# Antibody Fv variants against the regulatory protein MerR

The target was the regulatory protein MerR from Ktedonobacter, possibly a single domain of it: MSMQEDEDFLTSEEARKRLNVSSRTLERYVRDGLLKKYRRRVGREVYYKQSEVEDLLRIHPVEDIEDR

The starting Fv, with heavy (H:) and light (L:) chains numbered sequentially and target residues left unprefixed, was: VH: QVQLQESGPGLVKPSETLSLTCTVSGGSISALLVRWGWIRQPPGKGLEWIGSINALRRTQYNPSLKSRVTISVDTSKNQFSLKMNSMTAADTAVYYCARLVYLTFEDDPGDEVLVSAYWGQGTLVTVSS VL: QSALTQPPSVSGAPGQRVAISCTGSSANIGAGEDVHWYQQLPRTAPKLLIYGNSNRASGVPDRFSGSQSGTSASLVITGLQPEDEADYFCQSWDDSLNAWVFGTGTKVTVL

In silico complex, binder last:
């Protein structure tokens, strides 16, 4: 298995569409530490890491605590 | 149902460090779309948000308290904790732990807001000699 | 923090309407940050009542309603009942503090 050296990034529009959330909710996700904003050294465009976005979409098993 | 229970000392001496733990049952502390928070209430007064942490260990702190507060998670015990340094009499309060969750709007499911939906019963911490 | 101001108390007879104001600023409510409301019955933890300005939490009777306009929000209780006697707190995010802030709290007394 090769290591992943490059990471795909999404624009704000692509991230909102992928997550199916409003711009306000996307900003709240950033504020709450679920996503980070990325940008090129020069420029104003904001990007989101595709792996971070996909982690929010991943279906996870329902967890129960044993003392239930 | 998710339940939260605060534990720790009820009495702390001035200048010492408060250490409180919140035990979570009926849900996982590792849940991704959740924050775990601390809120306090001095006797007879209002609520003050202290801070919160998520499963990725990303913290948010009340700026007026930030220099003396640390919130942490212990996934093996399904717990999160509050440490507050340099306690004074002004820090006497009931301390609540809380589970913060995103709720969607019925008319616009793409909008979500983070709210303190689950609260512990609270624990009184008195700062006295 | 006193970023959100509420009247210290309001009162009404059973069946009456009471309103609780929550006055913020352009850094919080006026910036479009949503307002949430919590009810705290005597000697209990707060409980979520209203979220996103006007949405009732699960199990909250429809006699509780919330609204927002400009830099302020309001919680209205119609058909006031004895069990509504409690403290009520508004909450919003404050962009300048980068933090959650609670209102100063309002005691509702049922006469």
């Amino acid at each position: 298995m090769s290591m992943q050296e490059d990471e795909d990034f999404l624009t704000s529009e692509e991230a909102r569409k992928r997550l199916n959330v409003s711009s306000r909710t996307l900003e709240r996700y950033v504020r709450d530490g679920l996503l980070k904003k990325y940008r090129r050294r020069v420029g104003r465009e904001v990007y989101y890491k595709q792996s971070e976005v996909e982690d929010l979409l991943r279906i996870h098993p329902v967890e129960d605590i044993e003392d239930r | 149902q998710v339940q939260l229970q605060e534990s720790g000392p009820g009495l702390v001496k001035p200048s010492e460090t408060l250490s409180l733990t919140c035990t979570v049952s009926g849900g996982s502390i590792s849940a991704l779309l959740v924050r775990w928070g601390w809120i306090r209430q001095p006797p007879g007064k209002g609520l003050e948000w202290i801070g919160s942490i998520n499963a990725l260990r990303r913290t948010q702190y009340n700026p007026s308290l930030k220099s003396r507060v640390t919130i942490s998670v212990d996934t093996s015990k399904n717990q999160f904790s509050l440490k507050m340094n340099s306690m004074t009499a002004a820090d006497t309060a009931v301390y609540y732990c809380a589970r913060l969750v995103y709720l969607t709007f019925e008319d616009d499911p793409g909008d979500e807001v983070l709210v303190s939906a689950y609260w512990g019963q609270g624990t009184l911490v008195t700062v006295s000699s | 923090q006193s970023a959100l101001t509420q009247p210290p108390s309001v009162s009404g007879a059973p069946g009456q309407r009471v309103a609780i104001s929550c006055t913020g600023s352009s850094a919080n409510i006026g910036a479009g940050e949503d307002v949430h409301w919590y009810q705290q019955l005597p000697r209990t933890a707060p409980k979520l009542l209203i979220y996103g300005n006007s949405n009732r939490a699960s199990g909250v009777p429809d006699r509780f309603s919330g609204s927002q306009s400009g830099t302020s929000a309001s919680l209205v209780i119609t058909g006031l009942q004895p069990e509504d006697e409690a403290d009520y707190f508004c909450q919003s995010w404050d962009d300048s503090l980068n933090a959650w802030v609670f209102g100063t709290g309002t005691k509702v007394t049922v006469l």

All structures were predicted, and every binding outcome was computed from their interfaces rather than measured.

## The heavy-chain loops around Asp32

The first variant was H:Tyr102Lys + H:Gly110Pro. The tyrosine had lain against Tyr29, Asp32 and Leu34, hydrogen bonding to Asp32, while the glycine backbone had bonded to Ser22 and Thr25. The predicted verdict was reduced binding relative to the starting design, which remained the reference. No reliable pose emerged. Lysine lacks an aromatic face and proline a backbone NH, so either could have been responsible.

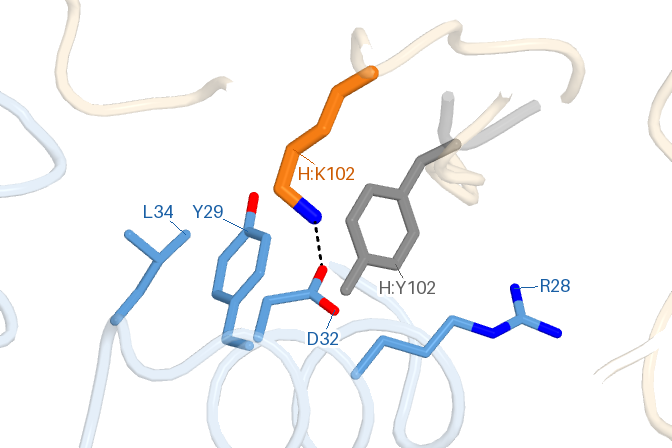
H:Tyr102Lys beside Arg28, Tyr29, Asp32 and Leu34, with the old side chain gray, the new one orange and target residues blue. Here and below, any dashes link polar atoms that lie close in one sampled model; some don't hold up in repeat predictions, and the text doesn't count them.

H:Asn54Ser + L:Trp93Ile replaced an asparagine bonded to the Asp32 backbone and a tryptophan resting on Arg31. The change seemed to hurt predicted binding. The complex could not be placed with confidence, perhaps because the smaller side chains no longer reached their partners.

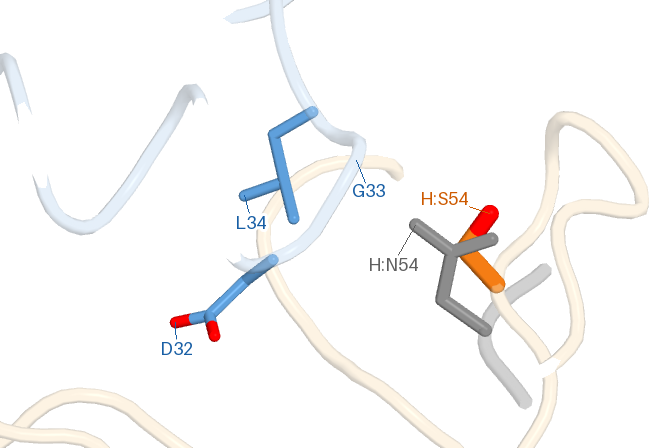
H:Asn54Ser near Asp32, Gly33 and Leu34.

In H:Ser28Ile + H:Asn54Leu + H:Arg58Tyr, the serine had made no stable contact, the asparagine had bonded to the Asp32 backbone, and the arginine to that of Gly33, close to Lys36. This looked like a large step backward in the model. The pose was uncertain, though leucine could not have supplied the asparagine's hydrogen bond.

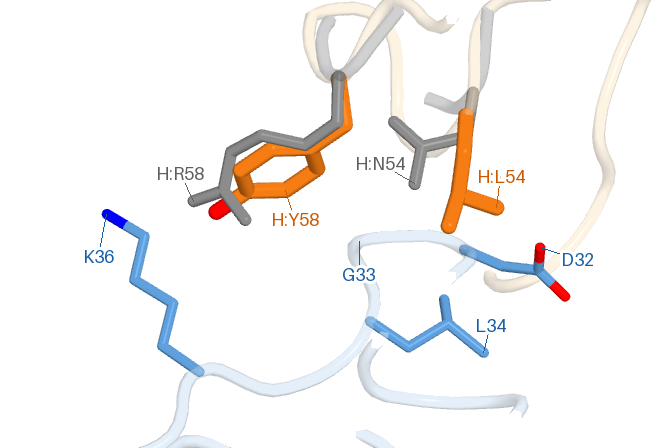
H:Arg58Tyr and H:Asn54Leu, laid onto the reference pose, near Asp32, Gly33, Leu34 and Lys36.

## CDR-H3 and the edges of the interface

Of the residues mutated in H:Phe105Tyr + H:Gly110Ala + H:Tyr118Leu, only the glycine had held the target steadily, through backbone bonds to Ser22 and Thr25. The prediction indicated an affinity gain, and the variant became the reference. H:Tyr105 packed on Arg24 and hydrogen bonded to Arg28, as its added hydroxyl would allow. H:Ala110 kept the backbone bonds and nestled against Val21 and Ser22, whereas H:Leu118 remained out of contact. The pose shifted, giving H:Asp111 a salt bridge to Arg24 and bringing H:Val113 onto Arg28 and H:Leu114 onto Asp32. Together these gains probably outweighed lost hydrogen bonds, including that of H:Asn54 to Asp32.

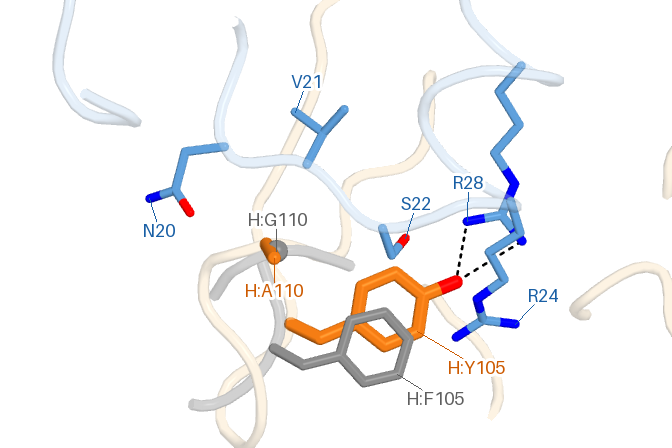
H:Gly110Ala and H:Phe105Tyr beside Val21, Ser22, Arg24 and Arg28.

H:Leu32Ile + H:Ala110Gly altered a leucine that lay on Leu56 and removed the methyl group facing Val21 and Ser22. The computed verdict was weaker binding. The isoleucine met His60 instead, and the glycine kept its hydrogen bonds but not the packing. Either loss of nonpolar contact might explain the decline.

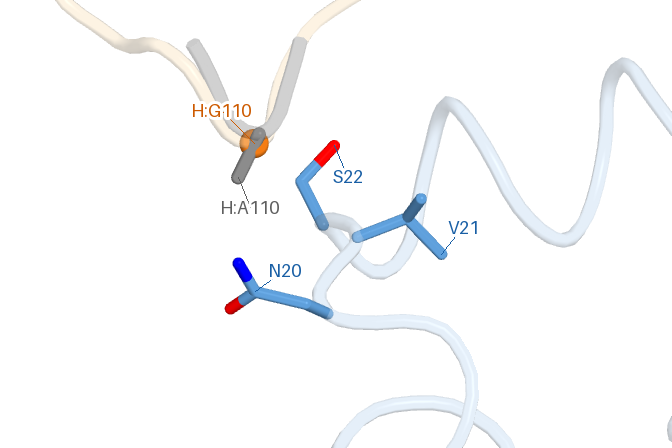
H:Ala110Gly beside Asn20, Val21 and Ser22.

H:Leu33Thr + H:Arg58Ser shortened a leucine in contact with Leu34 and an arginine bonded to the Gly33 backbone. The change seemed to help modelled binding and was carried forward. The threonine only grazed Leu34 and Leu56, and the serine Gly33, while H:Leu103 gained contact with Arg68. These contacts explained little, although removing a positive charge that had initially sat near Lys36 may have contributed.

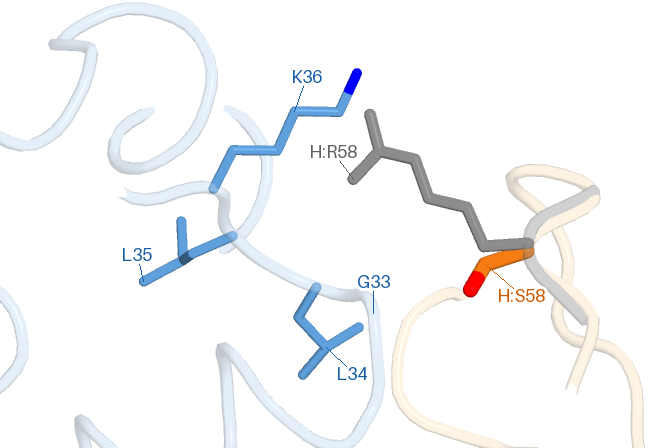
H:Arg58Ser near Gly33, Leu34, Leu35 and Lys36.

## The acidic residues facing Arg24

In H:Asp111Leu + L:Ala57Gln, the aspartate had bonded to Ser22 and formed a salt bridge with Arg24, while the alanine had brushed Arg68. The mutant looked much worse in the prediction. The leucine merely rested on Ser22, the glutamine found no partner, and the pose moved, separating H:Leu32 from Asp55 and Leu56. Losing the countercharge to Arg24 was the likeliest cause.

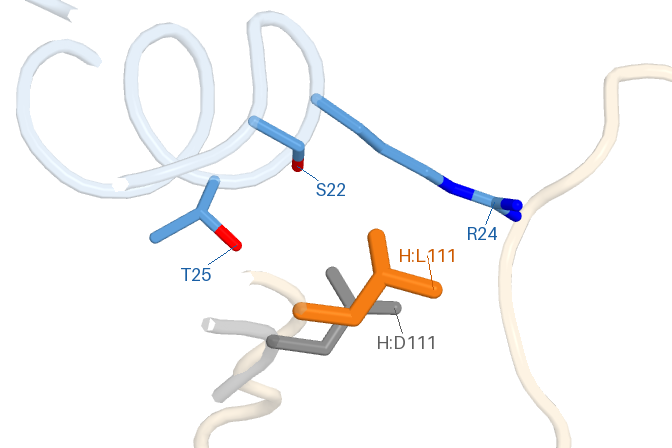
H:Asp111Leu beside Ser22, Arg24 and Thr25.

H:Ala117Asp + L:Asp34Glu changed an alanine at the fringe of Arg68 and an aspartate paired with Arg24 and Arg28. The model signalled a large affinity loss. The glutamate preserved the salt bridges and the new aspartate touched nothing steadily, but heavy-chain contacts with Leu56, Gly33 and Arg68 disappeared. Local chemistry did not readily account for so large an effect.

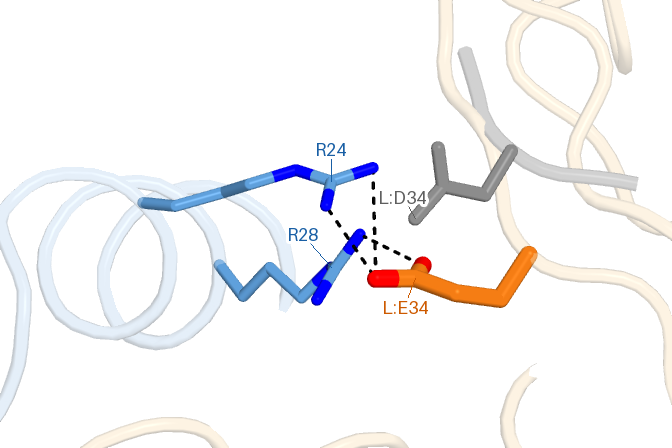
L:Asp34Glu facing Arg24 and Arg28.

## The helix from Thr25 to Asp32

In H:Gln60Arg + H:Glu112Lys, the glutamine had bonded to the Arg31 backbone. The glutamate had packed on Thr25 and Tyr29, bonded to Tyr29, and engaged Thr25 and Arg28 through its main chain. The predicted verdict was improved binding, making this the new reference. H:Arg60 bonded to the backbones of Val30 and Arg31 and lay across Asp32 and Gly33. H:Lys112 gave up Tyr29 but kept the main-chain bonds and packed on Val21 and Thr25, while H:Thr33 settled onto Leu34 and Leu56. Arginine plausibly suited the exposed carbonyls at the helix end, although neither mutation was tested alone.

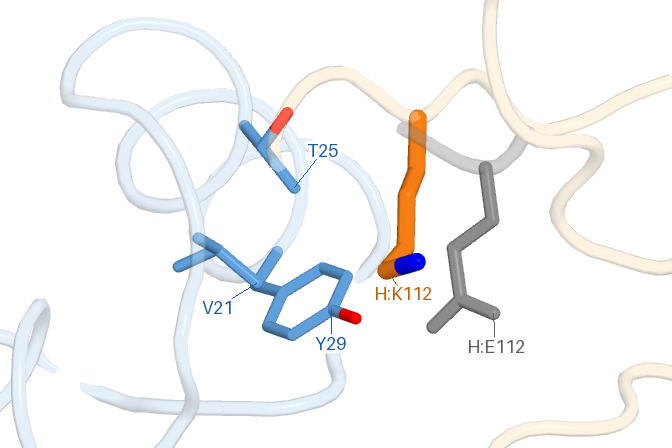
H:Glu112Lys beside Val21, Thr25 and Tyr29.

H:Gly26Pro + L:Trp93Arg replaced a glycine without stable contacts and the tryptophan on Arg31. The change seemed to do little to predicted binding and was not retained. The proline stayed clear of the target, and the arginine packed on Arg31 despite their like charges. A new bond from L:Asn98 to the Arg31 backbone may have offset the repulsion and the lost packing of L:Trp100 and H:Arg60.

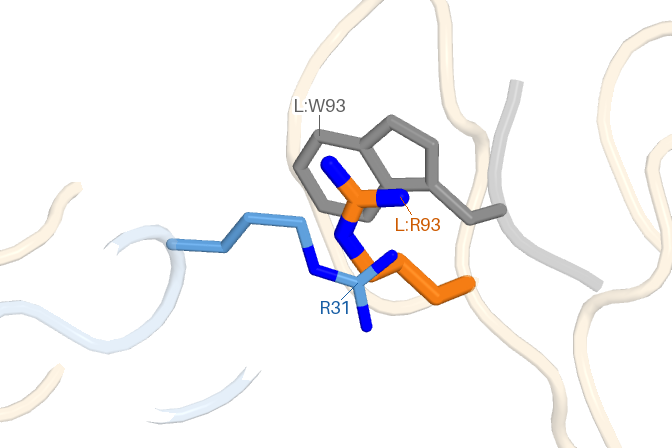
L:Trp93Arg beside Arg31.

H:Gly26Thr + H:Arg60Trp altered the same glycine and the arginine bonded to Val30 and Arg31. In the model, this looked like a step backward. Neither new residue engaged the target steadily, and L:Trp100 left Arg31. A rigid indole probably could not reproduce the arginine's backbone bonds.

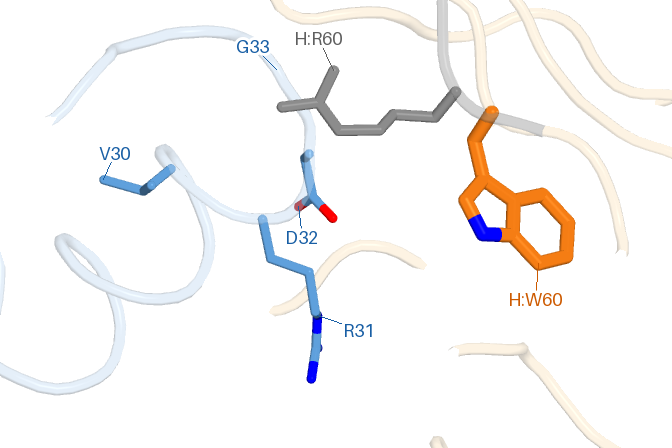
H:Arg60Trp near Val30, Arg31, Asp32 and Gly33.

H:Leu56Tyr + H:Arg60Ser exchanged that arginine again, along with a leucine that skimmed Asp55. The calculation pointed to an affinity loss. The serine kept the bond to Arg31 but seemed too short to reach Val30 or cover Asp32 and Gly33. The tyrosine only brushed His60, and H:Thr33 lost Leu34 and Leu56.

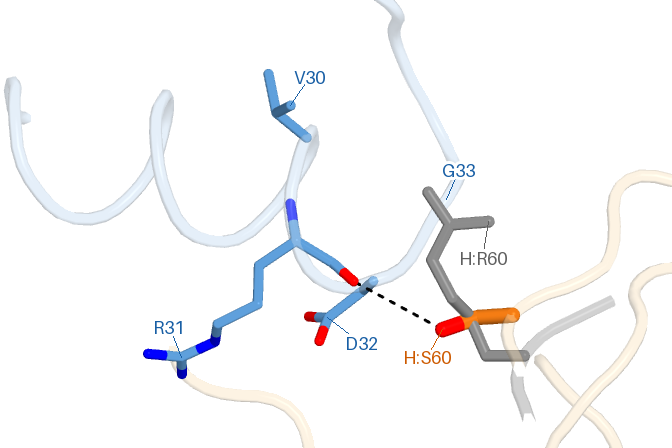
H:Arg60Ser near Val30, Arg31, Asp32 and Gly33.

## The surface from Arg24 to His60

In H:Ala31Lys + H:Tyr102Arg + H:Val113Lys, the alanine had lightly touched His60, the tyrosine had covered Tyr29, Asp32 and Leu34, and the valine had rested on Arg28. The computed verdict was sharply reduced binding. No dependable pose was found. Added positive charge near an arginine-rich helix and loss of the aromatic ring were both plausible causes.

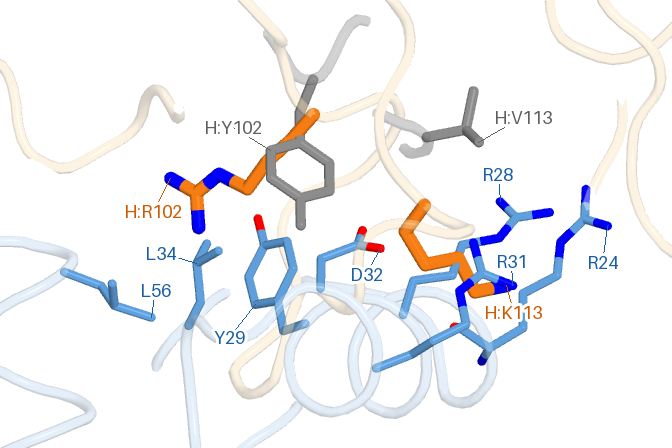
H:Tyr102Arg and H:Val113Lys, laid onto the reference pose, near Arg28, Tyr29, Asp32 and Leu34.

H:Ser30Thr + H:Lys112Phe + L:Asp34Ala changed a serine bordering His60 and Asp64, the lysine on Val21 and Thr25, and the aspartate paired with Arg24 and Arg28. The change seemed to hurt predicted binding severely, and the pose was unresolved. Alanine could not form the salt bridges, and phenylalanine may have crowded a site that had accepted flexible glutamate and lysine.

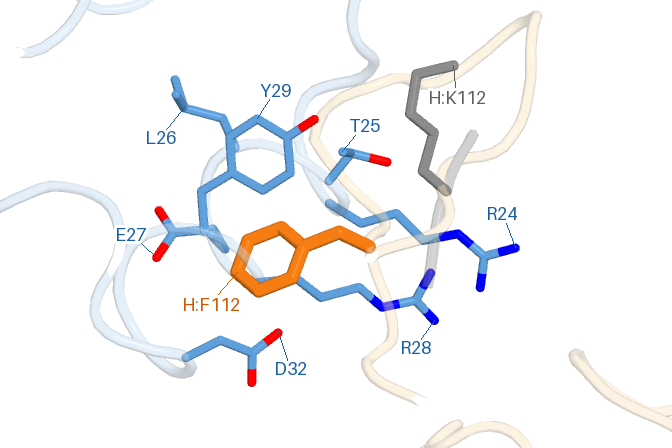
H:Lys112Phe, laid onto the reference pose, near Arg24, Thr25, Arg28 and Tyr29.

In H:Gly27Lys + H:Ala31Gly + H:Arg35Pro, the glycine had lacked a partner and the alanine had grazed His60, while the arginine had bonded to the Asp32 backbone and packed on Asp32 and Leu34. The mutant looked weaker in the prediction. In a shifted pose, the lysine formed a salt bridge with Asp64, but the glycine only brushed Ile59 and the proline Leu34. The peripheral charge pair apparently did not compensate for the arginine's contacts.

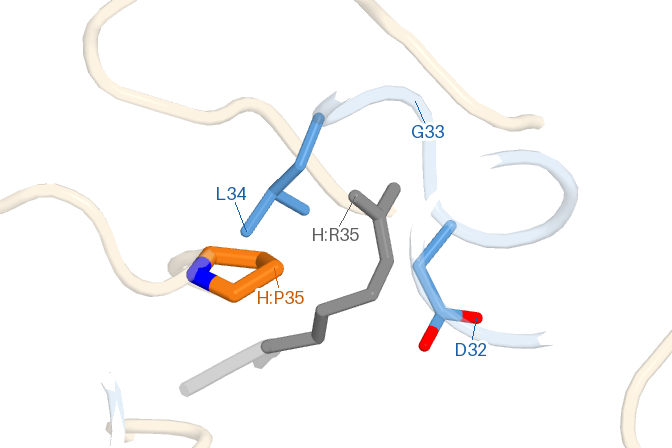
H:Arg35Pro near Asp32, Gly33 and Leu34.

H:Ser58Asn + H:Val113Tyr enlarged a serine, by now bonded to the Gly33 backbone, and the valine on Arg28. The model indicated a large affinity loss. It gave no trustworthy pose, so crowding by the larger side chains remained a conjecture.

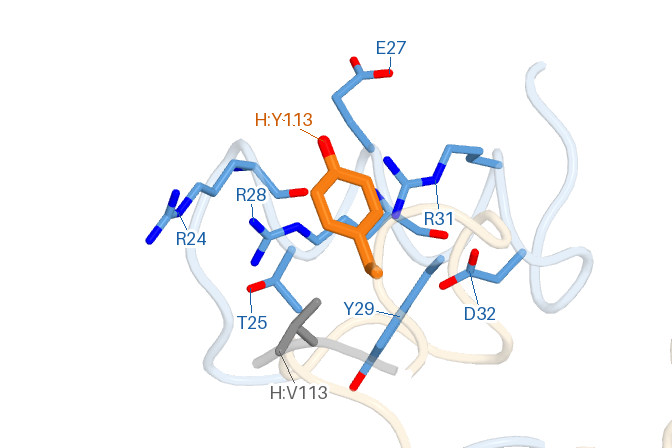
H:Val113Tyr, laid onto the reference pose, near Thr25, Arg28, Tyr29 and Asp32.

H:Arg60Tyr + H:Tyr105Asn replaced the arginine bonded to Val30 and Arg31 and the tyrosine engaging Arg24 and Arg28. The predicted verdict was much weaker binding. The new tyrosine scarcely reached Arg31 and the asparagine made no lasting contact. Weakening these separate anchors together probably outweighed a new salt bridge between H:Asp111 and Arg28.

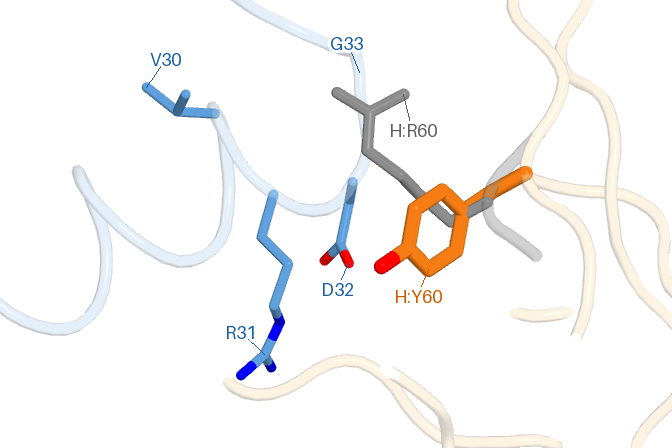
H:Arg60Tyr near Val30, Arg31, Asp32 and Gly33.

## The resulting interface

The best design carried H:Leu33Thr + H:Arg58Ser + H:Gln60Arg + H:Phe105Tyr + H:Gly110Ala + H:Glu112Lys + H:Tyr118Leu. Its interface was modelled confidently, and its predicted binding far exceeded that of the starting design.

Its sequence was: VH: QVQLQESGPGLVKPSETLSLTCTVSGGSISALTVRWGWIRQPPGKGLEWIGSINALRSTRYNPSLKSRVTISVDTSKNQFSLKMNSMTAADTAVYYCARLVYLTYEDDPADKVLVSALWGQGTLVTVSS VL: QSALTQPPSVSGAPGQRVAISCTGSSANIGAGEDVHWYQQLPRTAPKLLIYGNSNRASGVPDRFSGSQSGTSASLVITGLQPEDEADYFCQSWDDSLNAWVFGTGTKVTVL

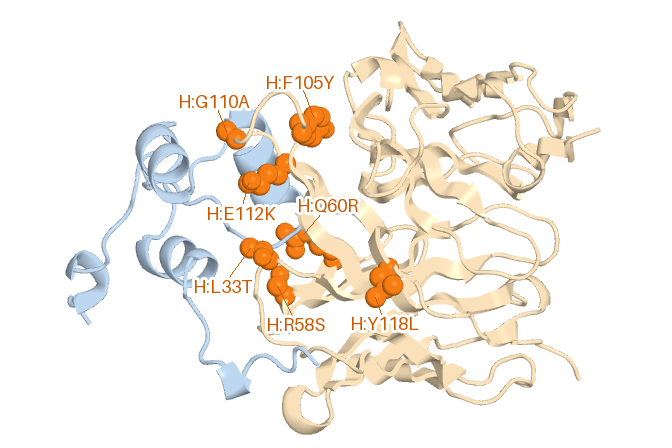
The whole final complex, with the target pale blue, the binder pale orange and side chains differing from the start as orange spheres.

Because mutations came in groups, preferences at individual positions remained inferences. Around Arg24, Arg28 and Arg31, the predictions favored acidic partners at H:111, L:33 and L:34, supported by tyrosine at H:105 and compact valine at H:113. Tryptophans at L:93 and L:100 covered Arg31, although a variant with arginine at L:93 fared about as well. Beside Val21, Ser22 and Thr25, the favored loop offered backbone hydrogen bonds, with alanine at H:110 and flexible lysine at H:112.

From Tyr29 to Leu34, the predictions favored tyrosine at H:102, arginines at H:35 and H:60 to bond to the target backbone, and small polar residues at H:33 and H:58. They argued against neutralizing H:111 or L:34, placing proline at H:35 or H:110, introducing aromatic bulk at H:60, H:112 or H:113, and adding positive charge at H:102 or H:113.